A histidine on a helix of the target, a DUF3140 domain-containing protein from Streptomyces, lies against the CDR2 loop of a 121-residue nanobody. The nanobody's CDR3 reaches across neighboring helices to an acidic loop.

Target sequence: MWWDDEPCWEANVTSYPSLTRALAETLVDVLWFIEGSEDEQIDPDDAVKVLEGVAHRVTSLSDAQRHELAMLVGEMAAAETDPSRRQFLKQFPEGFGLVDDAP

Starting nanobody: QWQLVESGGGLVQAGGSLRLSCTASGFTFSSYIMGWYRQTAGNEREWVALIFTGGLTSYADSVKGRFTISRDNAKNTVYLQMNSLKPEDTAVYYCTAIRFGKHRFSPERYWGQGTPVTVSS

The predicted pose of the binder on its target:
């Protein structure tokens, strides 16, 4: 039994603003873990396979869905206090094809 | 020095077909994602299709079911089969090569010079 309605969270944090936001944050956390890993921990060739899988999934989204993801990642970058992680987040949209640069 | 050379563009009537080719040199072709973008006058380049190193493909909504991307690693060549062409498909088509690494860097990306396609009504 429980003394509040939030079985896995603080009483003041009942849900994320959206399922999309929660999944985007999770994706970023997993990719950040890979980014910071040593080559002995995660083989670089295996990391590239994971990154290609993510890129394939992202390019299979609609234009509207990719724009939404790019906006969410941009918001994460703006709030990020760690300079290395902030730079990773800033590079994320271009790195995964979420935005196109004009020629 | 790397090189991407497109061919197969031209003039075709609506409802027709074209097959574009792009031959690569100067890099390990099988390690790169290959793709096609297109550009109309006064607009940004628009994504069309990608083929990943493992053979998975993805397509822009506007071309799904009509265009097919394929690659032949032995010939260092990527193809775009364009069927049921519409006047809206008129553009310069650019071949691109993309390679991810583990690092935080933007992917390496190369562009071809482009091959024009005109679809008349």

All structures and binding effects here are model predictions, and experiments might show otherwise. Numbering is sequential along each chain and follows no antibody scheme. Each mutant is made from the running best, initially the starting nanobody, and all substitutions are in the binder.

## Mutant 1: positions 57 and 102

The predicted effect of Thr57→Ser in CDR2 with Lys102→Asp in CDR3 is a reduction in binding. Ser57 keeps the backbone hydrogen bond to target His56. Lys102 forms a salt bridge with target Asp39 and hydrogen bonds to the surrounding loop, whereas Asp102 makes no lasting contact. A short, negative side chain probably suits this acidic loop poorly, although neither substitution is tested alone.

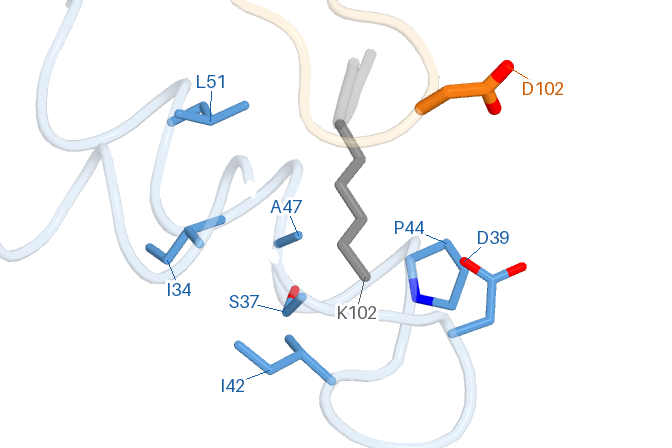
Lys102→Asp, with the old side chain gray, the new one orange, and target residues including Ser37, Asp39 and Ile42 blue. Only one of the repeated predictions is pictured each time, with dashes for its possible hydrogen bonds; some don't hold up in repeat predictions, and the text doesn't count them.

## Mutant 2: positions 33 and 107

In terms of predicted binding, Ile33→Tyr in CDR1 with Pro107→Ala in CDR3 is a step backward. Tyr33 still rests against target Glu52 and adds a hydrogen bond to the backbone of target Gly95, but Ala107 only grazes that glycine, where proline packed. Losing proline's packing and rigidity may outweigh the new bond, though either substitution could be responsible.

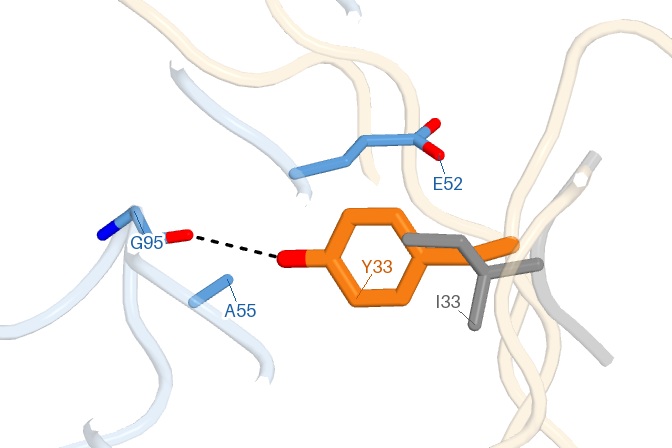
Ile33→Tyr with target Glu52, Ala55 and Gly95.

## Mutant 3: position 52

With Phe52→Ser in CDR2, binding is expected to decrease sharply. The phenylalanine ring lies on target Ala55 and His56, a surface that serine is probably too small to cover. The mutant cannot be placed reliably on the target, so its contacts are unknown.

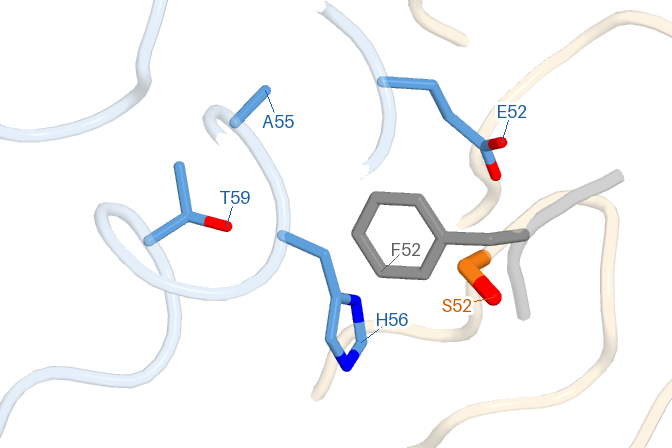
Phe52→Ser with target Glu52, Ala55, His56 and Thr59.

## Mutant 4: positions 100 and 109

Under Phe100→Tyr and Arg109→Lys, both in CDR3, the modelled interface becomes stronger. Tyr100 keeps the ring's packing on target Leu51, Ala55, Gly95 and Phe96, gives up Glu52, and adds a hydrogen bond to the Gly95 backbone. Lys109 forms a salt bridge with target Asp101, whereas arginine had no stable partner. Binder Ser106 also gains a hydrogen bond to target Gln91. The added polar contacts plausibly explain the gain, but the credit cannot be divided. Both substitutions are carried forward in the new running best.

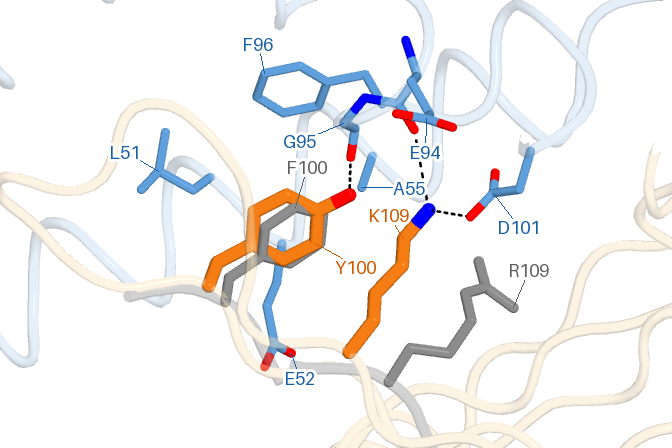
Phe100→Tyr and Arg109→Lys with target residues including Leu51, Gly95, Phe96 and Asp101.

## Mutant 5: position 52

For Phe52→Leu, the predicted outcome is a large loss of affinity. No dependable bound arrangement emerges. Since leucine fails as serine does, hydrophobicity alone seems insufficient, and target Ala55 and His56 may need a broad, flat ring.

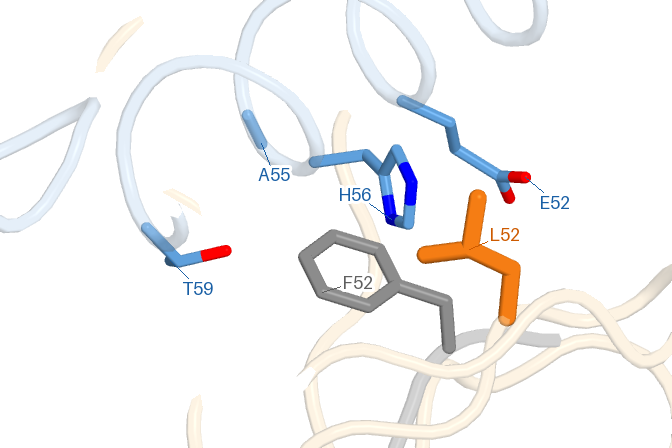
Phe52→Leu with target Glu52, Ala55, His56 and Thr59.

## Mutant 6: positions 50 and 106

Leu50→Val in CDR2 with Ser106→Gln in CDR3 weakens predicted binding. The shorter valine scarcely reaches target Thr59, on which leucine packed. Gln106 exchanges serine's hydrogen bond to target Gln91 for packing, and bonds to target Glu94 instead. Binder Thr57 also loses its backbone bond to target His56. Either loop may fit less closely.

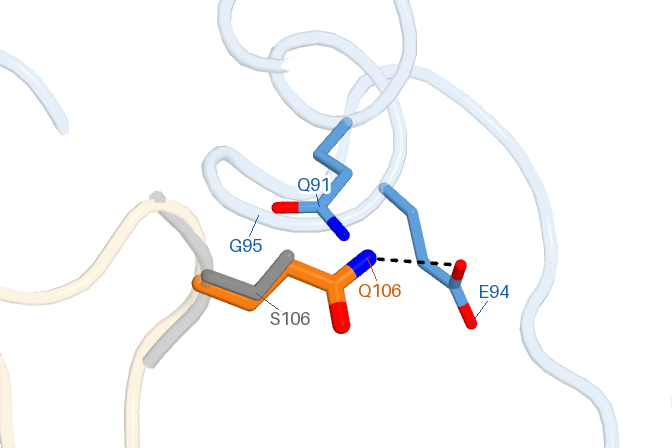
Ser106→Gln with target Gln91, Glu94 and Gly95.

## Mutant 7: position 56

The computed effect of Leu56→Gln in CDR2, judged against the running best, is neutral. Glutamine leans on target His56 as leucine does, suggesting that this contact does not require a wholly nonpolar side chain. A tie leaves the running best unchanged.

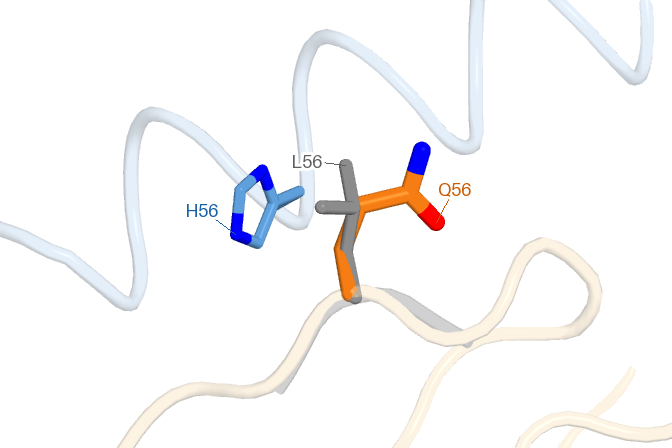
Leu56→Gln beside target His56.

## Mutant 8: position 56

In predicted binding, Leu56→Asn is neither a gain nor a loss. The shorter amide still meets target His56, so glutamine's extra reach appears unnecessary.

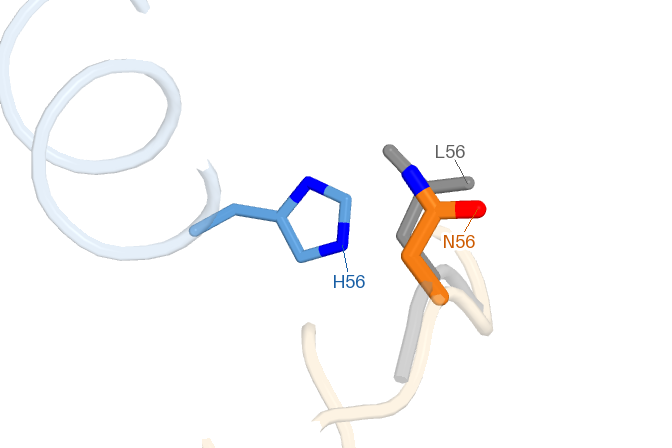
Leu56→Asn beside target His56.

## Mutant 9: positions 57 and 105

With Thr57→Ala in CDR2 and Phe105→Leu in CDR3, binding is expected to decrease. Position 57 loses its backbone hydrogen bond to target His56. Phe105 spans target Trp32, Glu35, Ser84, Gln87, Phe88 and Gln91, whereas leucine settles among target Phe88, Phe92 and Phe96. Binder Ser106 also releases target Gln91. The lost hydrogen bonds may contribute, but the two substitutions cannot be separated.

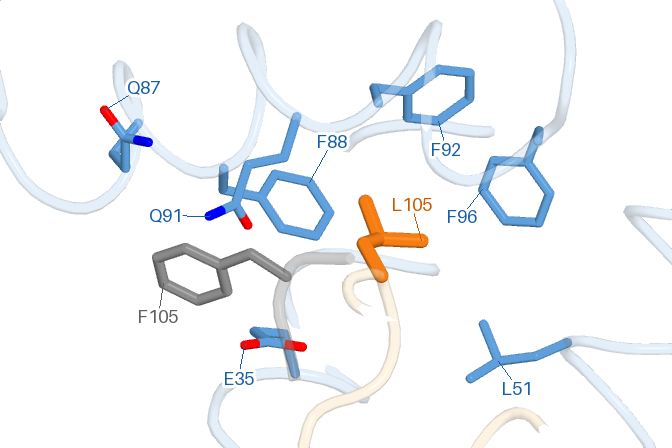
Phe105→Leu with target residues including Phe88, Gln91, Phe92 and Phe96.

## Mutant 10: position 105

Under Phe105→His, the modelled interface becomes neither stronger nor weaker. Histidine retains packing on target Gln87, Phe88 and Gln91 and forms a hydrogen bond to target Glu35. That bond may offset the lost contact with target Trp32 and Ser84.

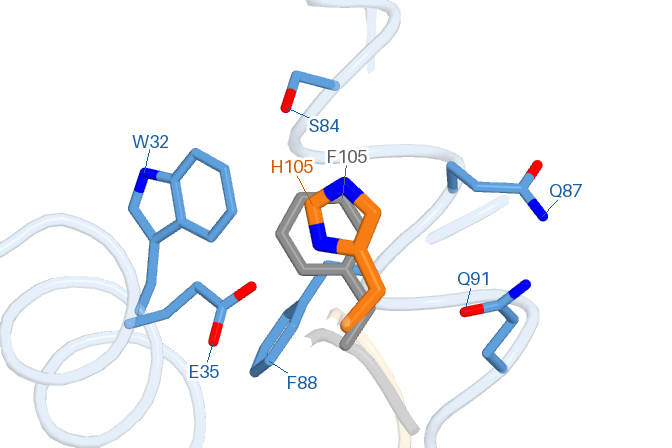
Phe105→His with target residues including Trp32, Glu35, Phe88 and Gln91.

## Mutant 11: position 104

For Arg104→Pro in CDR3, the prediction is a loss of affinity. Arginine only brushes target Glu35, while proline packs against target Glu35, Leu51 and Phe88. However, binder Lys102 loses its hydrogen bonds to the backbone of target Glu38 and Ile42, along with its packing on Pro44. Proline restricts backbone geometry and may gain its own contacts at the lysine's expense.

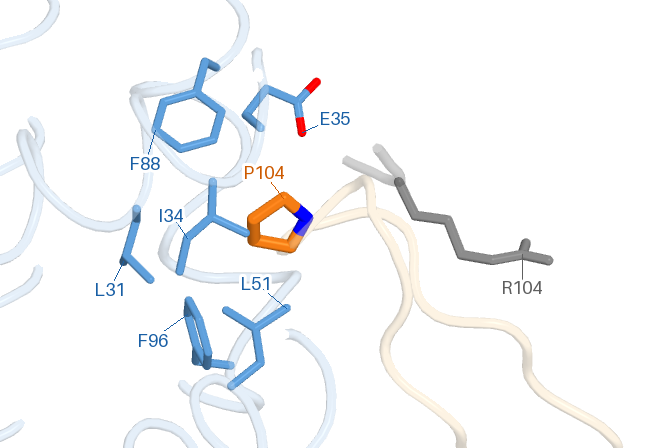
Arg104→Pro, with the old binder laid onto the new pose, near target Glu35, Leu51 and Phe88.

## Mutant 12: position 105

Phe105→Val leaves predicted binding essentially unchanged. Valine covers less of the patch but keeps target Phe88 and Gln91 and adds Phe92. The hydrogen bond from binder Ser106 to target Gln91 disappears, which suggests that it is dispensable.

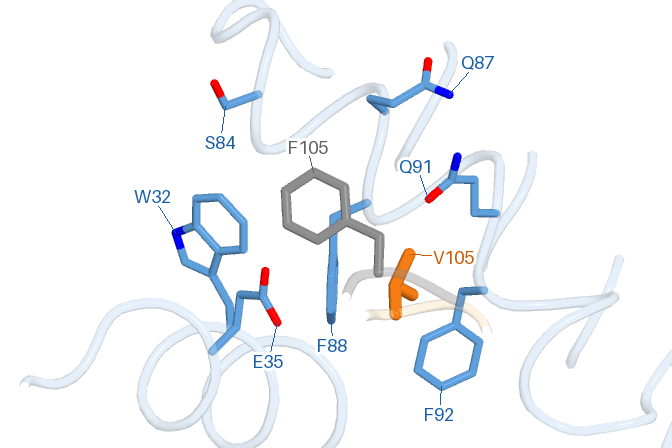
Phe105→Val with target residues including Phe88, Gln91 and Phe92.

## Mutant 13: positions 56 and 105

The predicted effect of Leu56→Tyr with Phe105→Arg is a reduction in binding. Tyr56 maintains contact with target His56. Arg105 forms a salt bridge with target Glu35 and bonds to the backbone of target Ser84, but no longer packs against Trp32 or Gln87. Partly burying a charge may cost more than these bonds repay, although the bulky tyrosine could also be responsible.

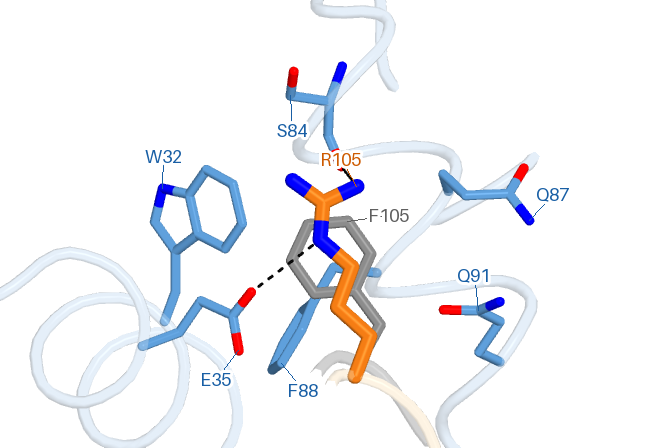
Phe105→Arg with target residues including Glu35, Ser84, Phe88 and Gln91.

## Mutant 14: position 105

In terms of computed binding, Phe105→Ile is level with the running best. Isoleucine sits against target Phe88, Gln91, Phe92 and Phe96. This largely nonpolar packing may compensate for the missing ring and for the hydrogen bonds lost by binder His103 and Ser106.

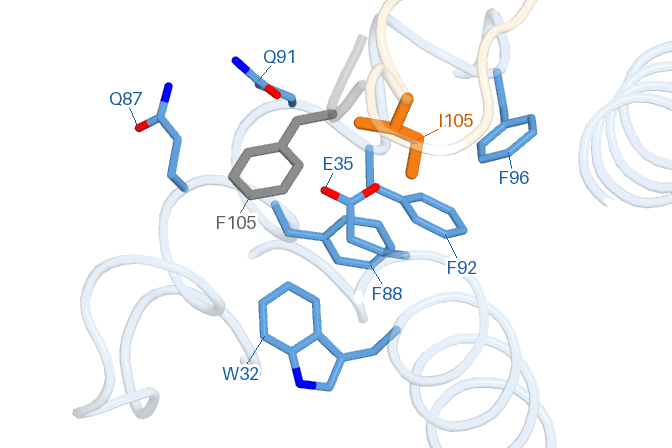
Phe105→Ile with target residues including Phe88, Gln91, Phe92 and Phe96.

## Mutant 15: positions 53 and 107

With Thr53→Tyr in CDR2 and Pro107→Leu in CDR3, binding is expected to fall far below the running best. Threonine both packs against target Glu52 and hydrogen-bonds to it, whereas tyrosine hardly meets it. Leu107 likewise loses most of proline's contact with target Gly95. Both sites may favor compact residues, but their shares of the loss are unknown.

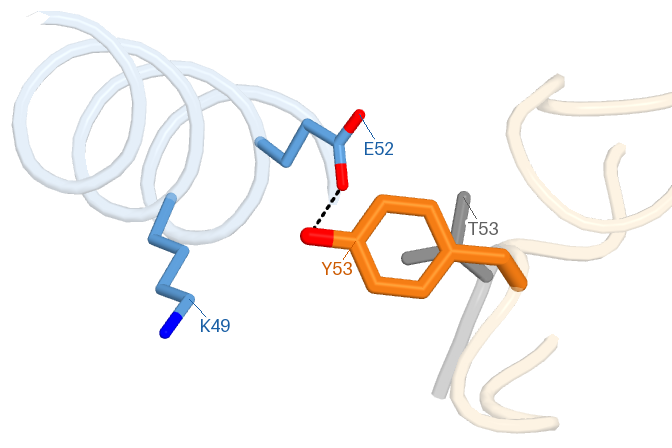
Thr53→Tyr with target Lys49 and Glu52.

## Mutant 16: position 101

Under Gly101→Arg in CDR3, the interface is predicted to become stronger. Glycine only skims target Val48 and Leu51, and arginine adds just a glancing contact with target Glu35. Binder Arg45, Trp47 and Leu50 even lose contacts. Attraction to the acidic surface is possible, but the contacts do not explain the gain. Arg101 joins Tyr100 and Lys109 in the running best.

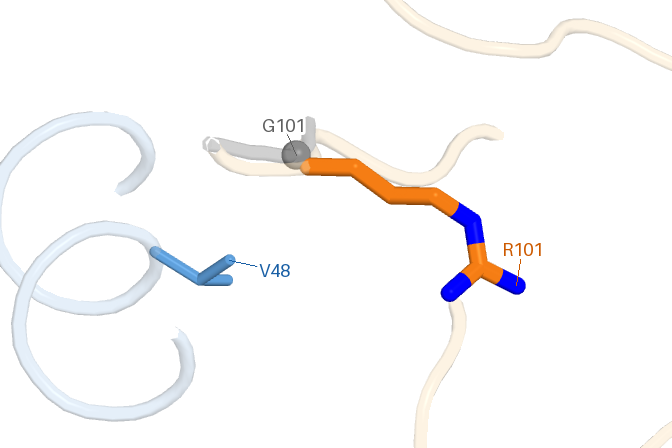
Gly101→Arg beside target Val48.

## Mutant 17: positions 33 and 56

For Ile33→Asn with Leu56→Met, the predicted outcome is a loss of affinity. Asn33 replaces packing on target Glu52 with a hydrogen bond, and binder Thr53 stops packing there too. Met56 still lies on target His56. Poorer coverage of the glutamate is a plausible cause, though neither substitution is isolated.

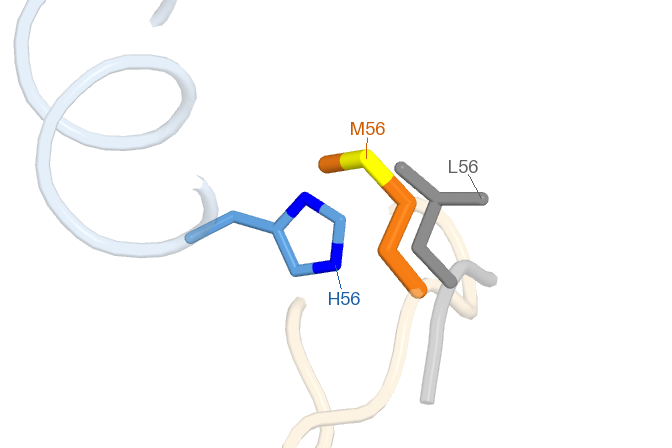
Leu56→Met beside target His56.

## Mutant 18: position 56

Leu56→Ser leaves modelled binding about the same. Even this small polar residue keeps the contact with target His56, suggesting that leucine's bulk contributes little.

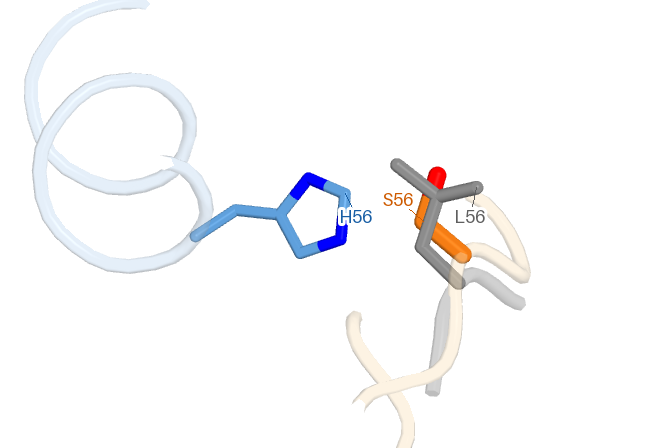
Leu56→Ser beside target His56.

## Mutant 19: positions 52 and 58

The predicted effect of Phe52→Tyr with Ser58→Ile, both in CDR2, is a large reduction in binding. In the running best, Phe52 covers target Glu52, Ala55 and His56, and Ser58 hydrogen-bonds to target Thr59. The mutant's placement is too uncertain to assign contacts. Tyrosine's hydroxyl may fit poorly, and isoleucine's side chain cannot make serine's bond; either could matter.

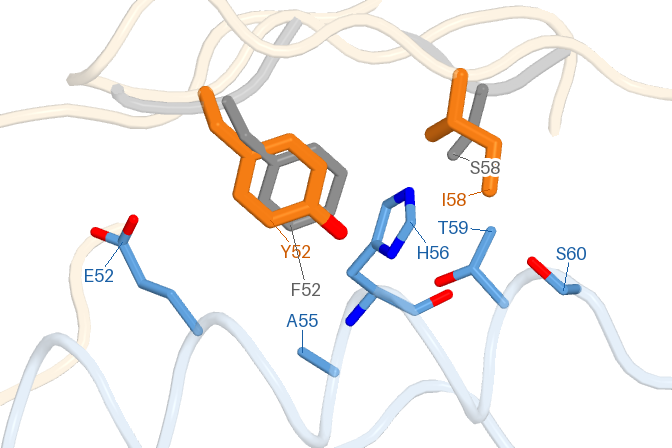
Phe52→Tyr and Ser58→Ile with target Glu52, Ala55, His56, Thr59 and Ser60.

## The resulting design

The best design overall is mutant 16, which carries Phe100→Tyr, Gly101→Arg and Arg109→Lys. It is predicted to bind far better than the starting nanobody, with moderate confidence in the modelled interface. In this complex, binder Lys109 hydrogen-bonds to the backbone of target Pro103 instead of forming its earlier salt bridge.

Final sequence: QWQLVESGGGLVQAGGSLRLSCTASGFTFSSYIMGWYRQTAGNEREWVALIFTGGLTSYADSVKGRFTISRDNAKNTVYLQMNSLKPEDTAVYYCTAIRYRKHRFSPEKYWGQGTPVTVSS

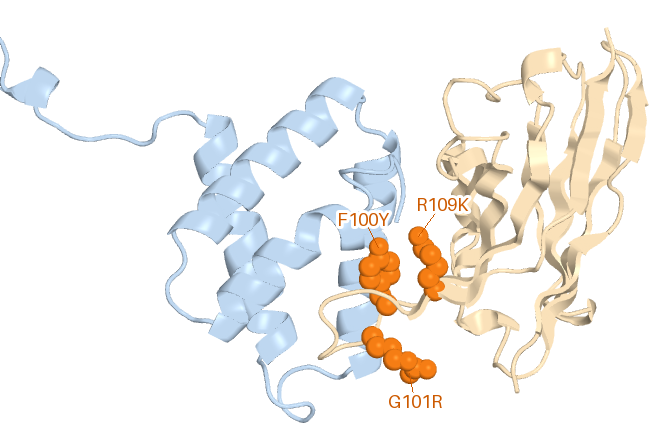
The whole final complex, with the target pale blue, the binder pale orange, and side chains that differ from the start as orange spheres.

## What the target wants from a binder

Along the target helix bearing Glu52, His56 and Thr59, the predictions favor phenylalanine at binder position 52, where every mutant fares far worse. Paired substitutions give less direct support for keeping binder Ile33, Leu50 and Thr57, and the small hydrogen-bonding side chains of Thr53 and Ser58.

In CDR3, the predictions favor arginine at 101 and the combination of Tyr100 and Lys109, which supplies aromatic packing and polar contacts. They also appear to favor Lys102 against the target's acidic loop and Pro107 against target Gly95. Two binder positions are tolerant: 56 accepts glutamine, asparagine or serine, and 105 accepts histidine, valine or isoleucine, all without predicted gain.

The models disfavor proline at binder position 104 and, less conclusively, a negative charge at 102, a bulky ring at 53, and Tyr56 combined with Arg105. A new hydrogen bond or salt bridge does not ensure better predicted binding, particularly when existing contacts are lost in making it.